User: I have a putative gamma-glutamylcyclotransferase from Maribellus and an 88-residue minibinder. How does the starting design sit on it?

Target: MQQVFVYGSLLFSEVVYALTGTSFPTQEGILHNFRRFAVCGADYPAVFPRTGSKVKGKLLQNVDSRSLEILKFYEGDEYECISATIHVKNKRTEALVFVWKGDAKLLNGNWDEKQFRETSLETYIQKIVPETRLAFEAWQARAFNPR

Starting binder: QSENERFIEDVAAHLDALFGGSDDPELLRIYRSFERILSMGKFFLEANADMSVLREILQSRLEEARDYLRANGADPDALDELSDVIYN

The predicted pose of the binder on its target:
């Protein structure tokens, strides 16, 4: 079981449920020394190291290994999954975080959560996430014919 | 070089030729949406998995891109070479 700190589309329980089929307990948390950026040409954000900055997000708790595998597939190759310290109230805990490893030039400006909810969330639920699930299941089927 | 690897590389090359360097936000959004599918393709290449599902998703995304270009007074035939790669 793992904790995963989320700060973008996975803040929305509808997205997490559509991806994983599971509703995880959540807590609010803060990631220090990172900044959340808008990604040029995308409706999703990224976090990247920035001394003195912080990111408010959520901890997804009790994430099973299958759900984590789906989340890694969803995030793709533009993000690296790392372990980081998350502050929850007056305590510290460890969680996995998806940190940008794509082209740093694409990171510019602030990501607007309210705008994502109003303009993108429905497309994610109706199209982006179902497409991802379909691809994940097809990719996973390689286990029956690994050559 | 495998057939699947060649397919992914050909799609990526045509996308870069069409959209790489654009400063139009909506064209960049289209480009980034294709790149998301190519990112999934890397997982498929590593696993030597069948590409049929990804081809179907790419085909759907191509038709959306054509619809966008048409609705905005641009020429959807600009995507014809990319279409040839994705459908063939």
């Amino acid at each position: 079981m793992q904790q995963v700190f989320v700060y973008g589309s996975l803040l929305f329980s509808e997205v997490v449920y559509a991806l994983t089929g599971t509703s995880f307990p959540t807590q609010e948390g803060i990631l220090h020394n990172f900044r959340r950026f808008a990604v040029c040409g995308a409706d999703y954000p990224a976090v990247f190291p920035r001394t003195g900055s912080k990111v408010k997000g959520k901890l997804l708790q009790n994430v099973d290994s299958r759900s984590l595998e789906i989340l890694k597939f969803y995030e793709g190759d533009e993000y690296e999954c790392i372990s980081a310290t998350i502050h929850v109230k007056n305590k510290r805990t460890e969680a996995l975080v998806f940190v940008w490893k794509g082209d740093a030039k694409l990171l510019n400006g602030n990501w607007d959560e309210k705008q994502f909810r109003e303009t993108s969330l429905e497309t994610y639920i109706q199209k982006i996430v179902p497409e991802t699930r379909l691809a994940f299941e097809a990719w996973q089927a390689r286990a029956f014919n690994p050559r | 070089q495998s057939e699947n690897e060649r397919f992914i590389e050909d799609v990526a090359a045509h996308l870069d030729a069409l959209f790489g360097g654009s400063d139009d936000p909506e064209l960049l959004r289209i480009y980034r949406s294709f790149e998301r599918i190519l990112s999934m393709g890397k997982f498929f290449l590593e696993a030597n998995a069948d590409m049929s599902v990804l081809r179907e998703i790419l085909q759907s995304r191509l038709e959306e891109a054509r619809d966008y270009l048409r609705a905005n007074g641009a020429d959807p035939d600009a995507l014809d070479e990319l279409s040839d790669v994705i459908y063939n």

Expert: All structures and binding effects here are computed predictions, not laboratory measurements. The binder uses its second and third helices. On helix 2, M40, F43 and F44 cover a patch formed by target F73, A135, A138 and W139, while R32 and K42 form salt bridges with target loop residues E78 and D77. On helix 3, V53 and I57 lie along the target helix bearing E131 and L134, and R61 and E64 pair with target E131 and K127.

User: Quick sanity check on binder mutation L54->E: gain, loss, or wash?

Expert: A large predicted loss. L54, on helix 3, only grazes target A135, yet with glutamate the binder has no reliably modelled placement. So small a contact doesn't explain that; perhaps the leucine supports the binder's own fold.

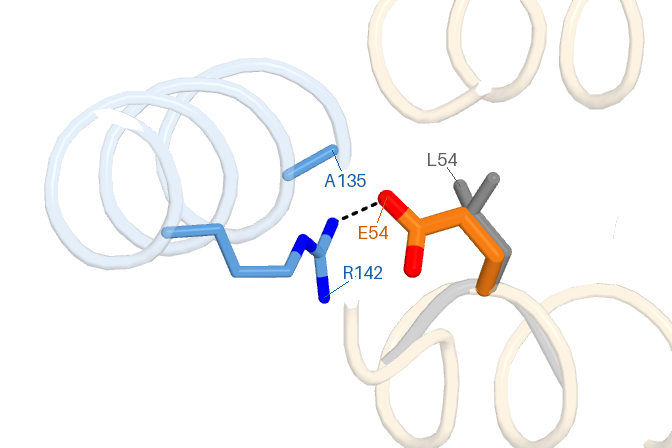
L54->E near target A135 and R142, with the old side chain gray, the new one orange and target residues blue. Each close-up shows one of several predicted models, with close polar atoms joined by dashes; only those that persist from model to model count as bonds in the text.

User: What consequence does R29->T have for binding?

Expert: Essentially none is predicted. Either side chain merely brushes target G41 from helix 2, so the arginine seems to contribute little.

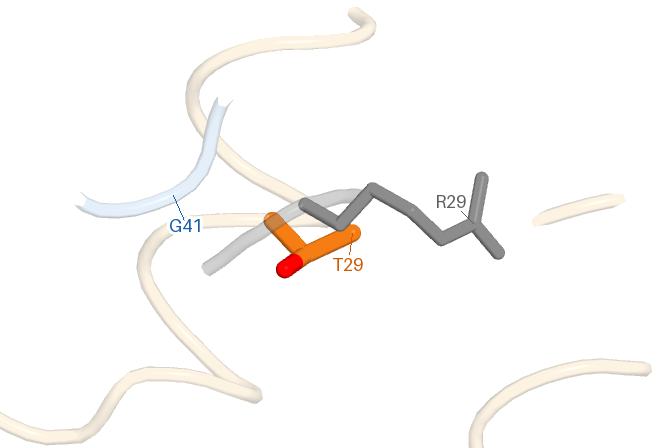
R29->T beside target G41.

User: Would you expect R32->L to help the binder engage the target?

Expert: No, predicted engagement seems unaffected. Leucine gives up the salt bridge to target E78, keeps contact with target G41 and adds target A42. Nonpolar contact may make up for the lost charge pair.

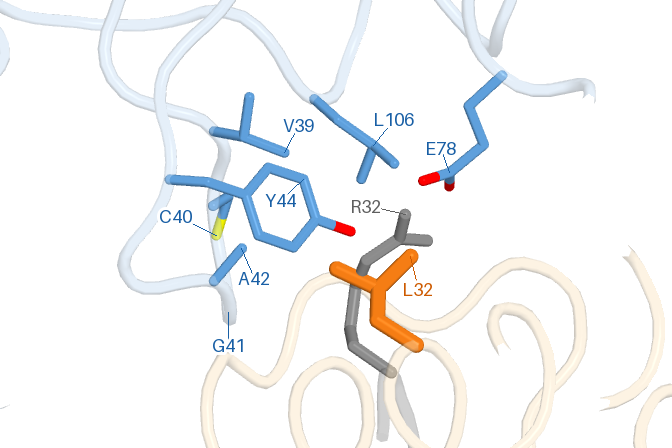
R32->L among target G41, A42 and E78.

User: Is L28->V together with A47->R a gain, a loss, or a wash?

Expert: A predicted wash. At binder position 28, faint contact with target C40 and G41 becomes firmer contact with C40 alone. At the far end of helix 2, position 47 trades target R142 for W139 and A143. The starting design remains the current lead.

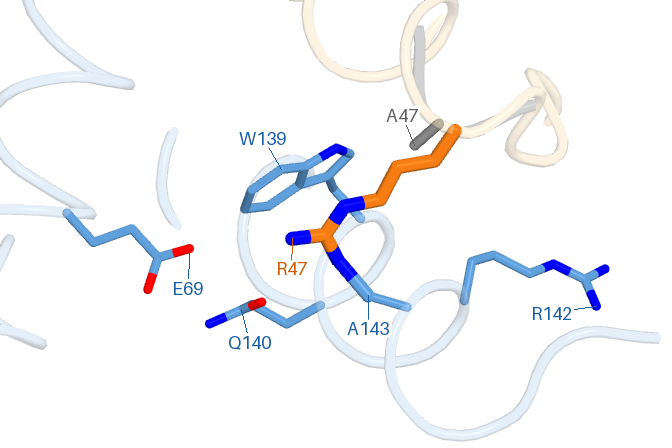
A47->R near target W139, R142 and A143.

User: What does M40->S do to binding?

Expert: Predicted binding becomes much weaker. Methionine spans target F73 and A135, whereas serine reaches only F73. The short side chain probably leaves a gap in the middle of the interface.

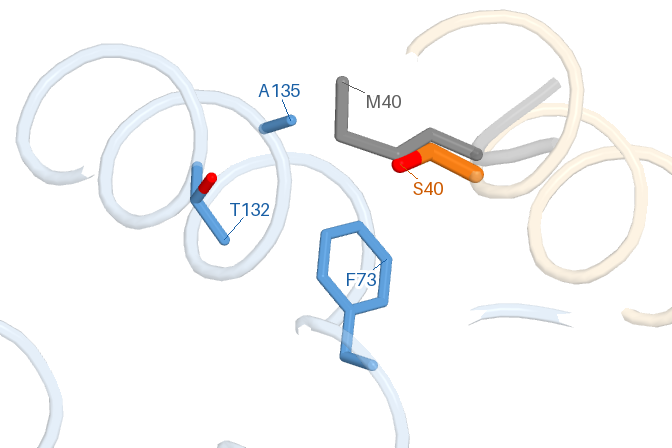
M40->S beside target F73 and A135.

User: Should R29->S help?

Expert: No, modelled engagement is about the same. Like arginine and threonine, serine only skims target G41, which suggests a tolerant position at the rim.

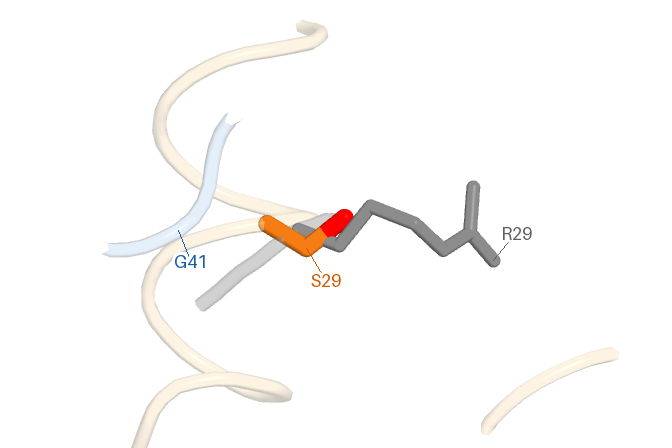
R29->S beside target G41.

User: Quick check on M40->K: gain, loss, or wash?

Expert: A predicted gain, making this the current lead. Lysine keeps target F73, lets go of A135, and both rests against target Y74 and hydrogen-bonds to its backbone. Its carbon chain plausibly fills space as methionine does, while its amine satisfies a backbone carbonyl. Nearby, binder R36 meets target Y44, and binder S39 swaps its earlier hydrogen bonds with target D77 for one between the backbones.

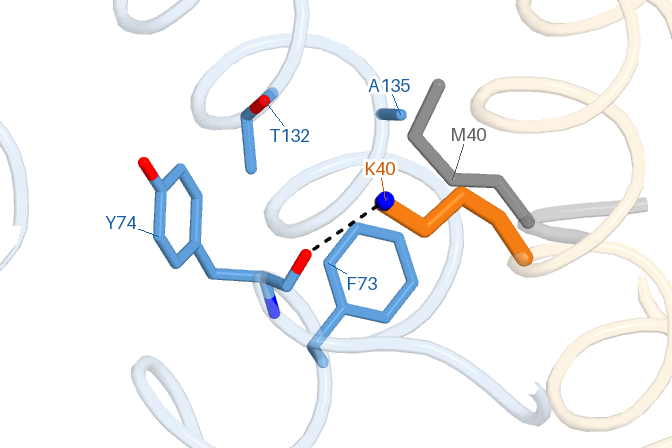
M40->K among target F73, Y74 and A135.

User: What consequence does R32->Y have?

Expert: Predicted binding becomes much weaker. In the current lead, R32 touches target G41, A42 and L106, hydrogen-bonds to Y44 and pairs with E78. Tyrosine retains only L106, and binder S39 and K42 lose contacts with target D77. Since leucine is tolerated here in the starting design, the rigid ring is a likelier culprit than the missing charge.

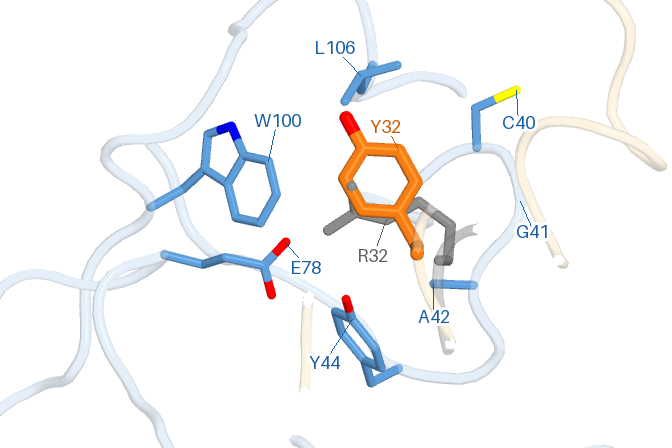
R32->Y among target G41, A42, Y44, E78 and L106.

User: Would you expect R36->F to help engagement?

Expert: Yes, it is predicted to help, and it joins K40 in the current lead. Arginine touches target Y44 and hydrogen-bonds to the backbone of Y74. Phenylalanine forgoes that bond but nestles against target Y44, Y74 and I128. This aromatic and aliphatic pocket seems to suit a nonpolar ring better than a charged group.

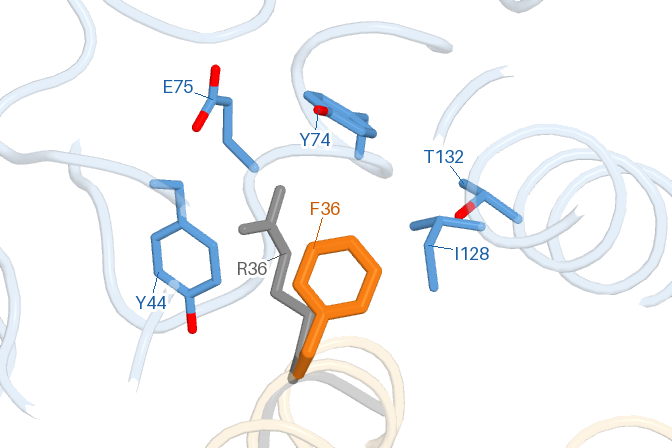
R36->F among target Y44, Y74 and I128.

User: Gain, loss, or wash for A49->R?

Expert: A predicted loss. Alanine, in the loop after helix 2, sits against target W139 and R142. Arginine keeps W139 and adds a hydrogen bond to its backbone, but loses R142. A bulky positive group may be awkward beside the target's own arginine.

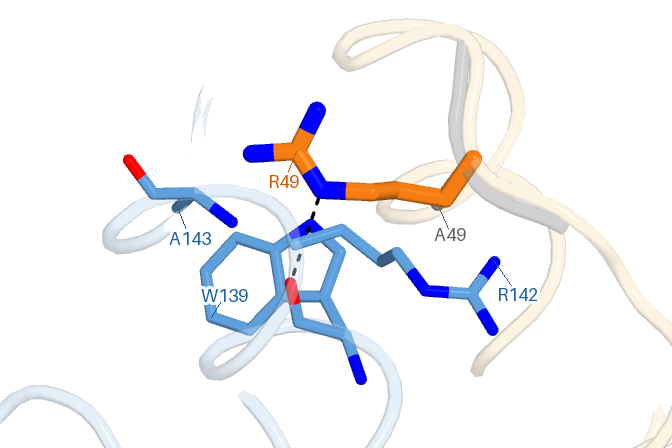
A49->R beside target W139 and R142.

User: How does R32->M with K42->P affect binding?

Expert: Predicted binding becomes stronger, and both carry forward into the current lead. Methionine keeps target G41 and L106, dropping A42 and the polar links to Y44 and E78. Proline stays against target D77 and removes a positive charge that lies near target K101 in the previous lead. Binder L28 also settles onto target C40 and G41, and binder F43 reaches target K72. Better nonpolar fit or less repulsion could be responsible, but neither mutation can be credited alone.

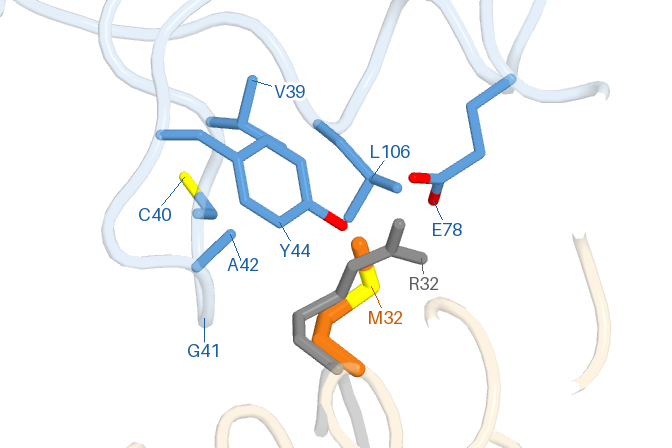
R32->M among target G41, Y44, E78 and L106.

User: Should K40->Y help the binder engage?

Expert: No, it is predicted to hinder engagement. Tyrosine touches target F73, T132 and A135 and hydrogen-bonds to T132, but abandons Y74. Binder F36 loses target Y74 too. Those links appear to be worth more than the ring's new ones.

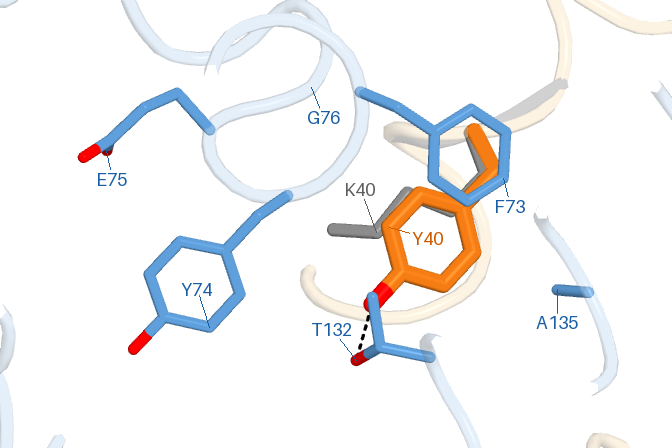
K40->Y among target F73, Y74, T132 and A135.

User: Quick check on K40->R plus V53->D: gain, loss, or wash?

Expert: A large predicted loss. Arginine hydrogen-bonds to the backbones of target F73 and Y74, but no longer nestles against Y74. On helix 3, aspartate keeps target L134 and A138 and loses A135. Binder F36 also loses target Y74, and binder F44 loses target A138. A charge on that nonpolar surface is plausibly costly, though the blame can't be divided between the mutations.

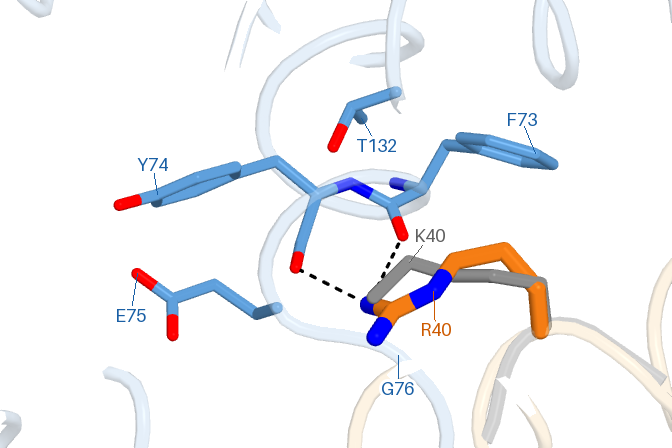
K40->R beside target F73 and Y74.

User: What consequence does L28->M have?

Expert: Hardly any is predicted. Leucine touches target C40 and G41, and methionine only C40. This edge of the interface seems to accept either nonpolar side chain.

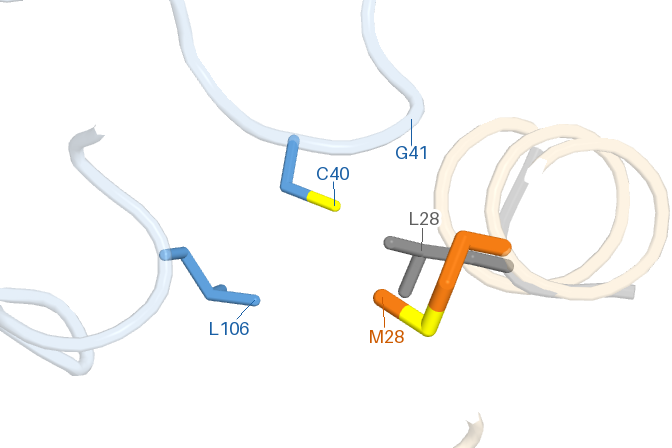
L28->M near target C40 and G41.

User: Would you expect E35->K to help?

Expert: No, predicted engagement seems unaffected. Reversing the charge near target E78 could in principle create a salt bridge, but both side chains make only glancing contact with it from helix 2.

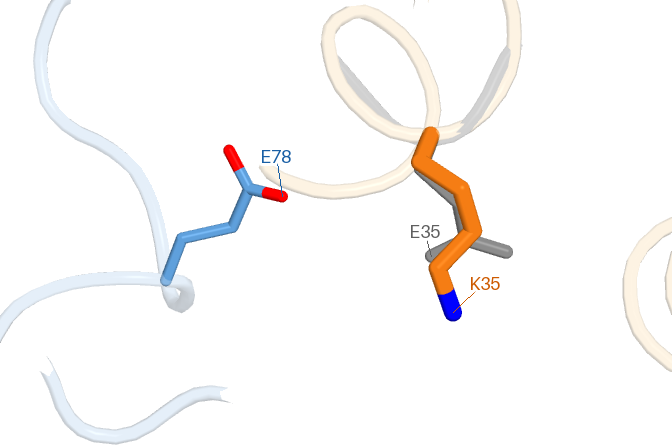
E35->K near target E78.

User: And I57->L: gain, loss, or wash?

Expert: A predicted wash. Both residues lean on target E131 from helix 3, and their similar size and nonpolar character probably make them interchangeable.

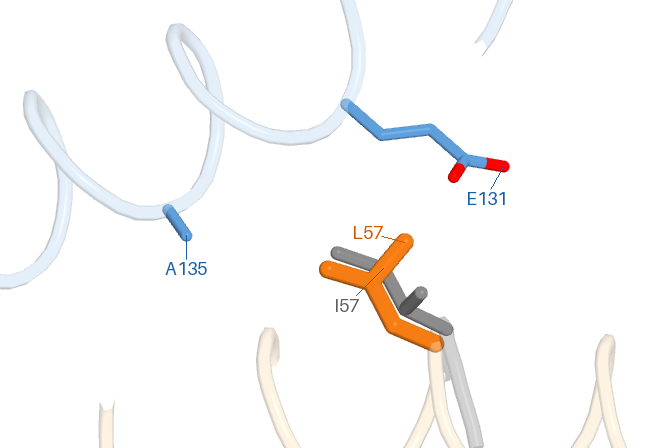
I57->L near target E131 and A135.

User: What do A47->D and A49->R together do to binding?

Expert: Predicted binding is about unchanged. Binder position 47 goes from grazing target W139 and R142 to having no lasting contact. R49 touches both and hydrogen-bonds to the W139 backbone, though its charge sits near R142. Binder R29 gains a salt bridge to target D43, while binder F43 and F44 shed some contacts. Aspartate might offset the penalty of A49->R alone, but that round uses an earlier lead, so this is uncertain.

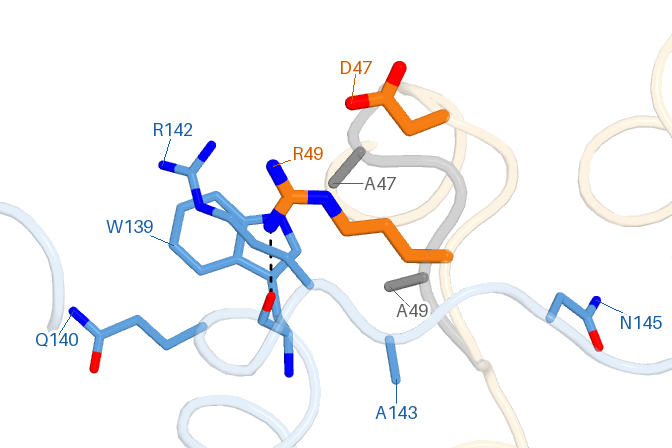
A47->D and A49->R near target W139, R142 and A143.

User: Which design comes out best overall?

Expert: The one carrying R32->M, R36->F, M40->K and K42->P. It is predicted to bind far better than the start, with a confidently modelled interface.

Final binder: QSENERFIEDVAAHLDALFGGSDDPELLRIYMSFEFILSKGPFFLEANADMSVLREILQSRLEEARDYLRANGADPDALDELSDVIYN

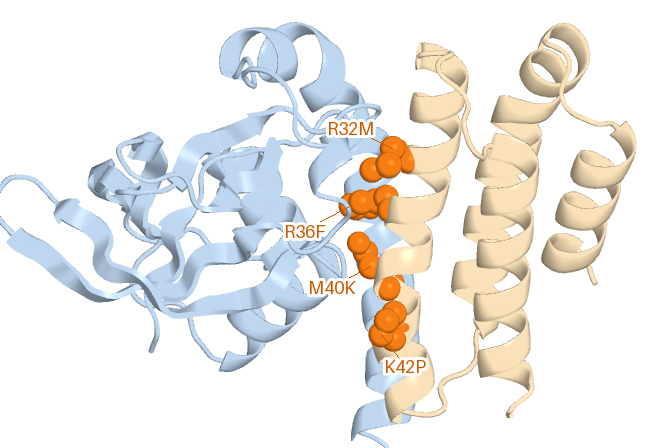
The final complex, with the target pale blue, the binder pale orange and side chains that differ from the start as orange spheres.

User: So what does this target want from a binder?

Expert: The predictions favor a largely nonpolar helix 2 face with a well-placed polar anchor. Binder position 36 does well with an aromatic ring against target Y44, Y74 and I128. Position 40 favors lysine, which lies along target F73 and Y74 and bonds to the Y74 backbone; methionine does less well, and serine and tyrosine are setbacks. Binder F43 and F44 cover target F73 and W139 in the final design, though no round varies them.

At the target's loops, the predictions favor M32 together with P42, and disfavor tyrosine at binder position 32. On helix 3, they favor keeping L54 and probably V53 nonpolar, while R61 and E64 retain their salt bridges to target E131 and K127. Alanine is the safer choice at binder position 49, and positions 28, 29, 35 and 57 tolerate the substitutions tried. Avoid trading close packing for an extra hydrogen bond, which alone is no promise of stronger predicted binding.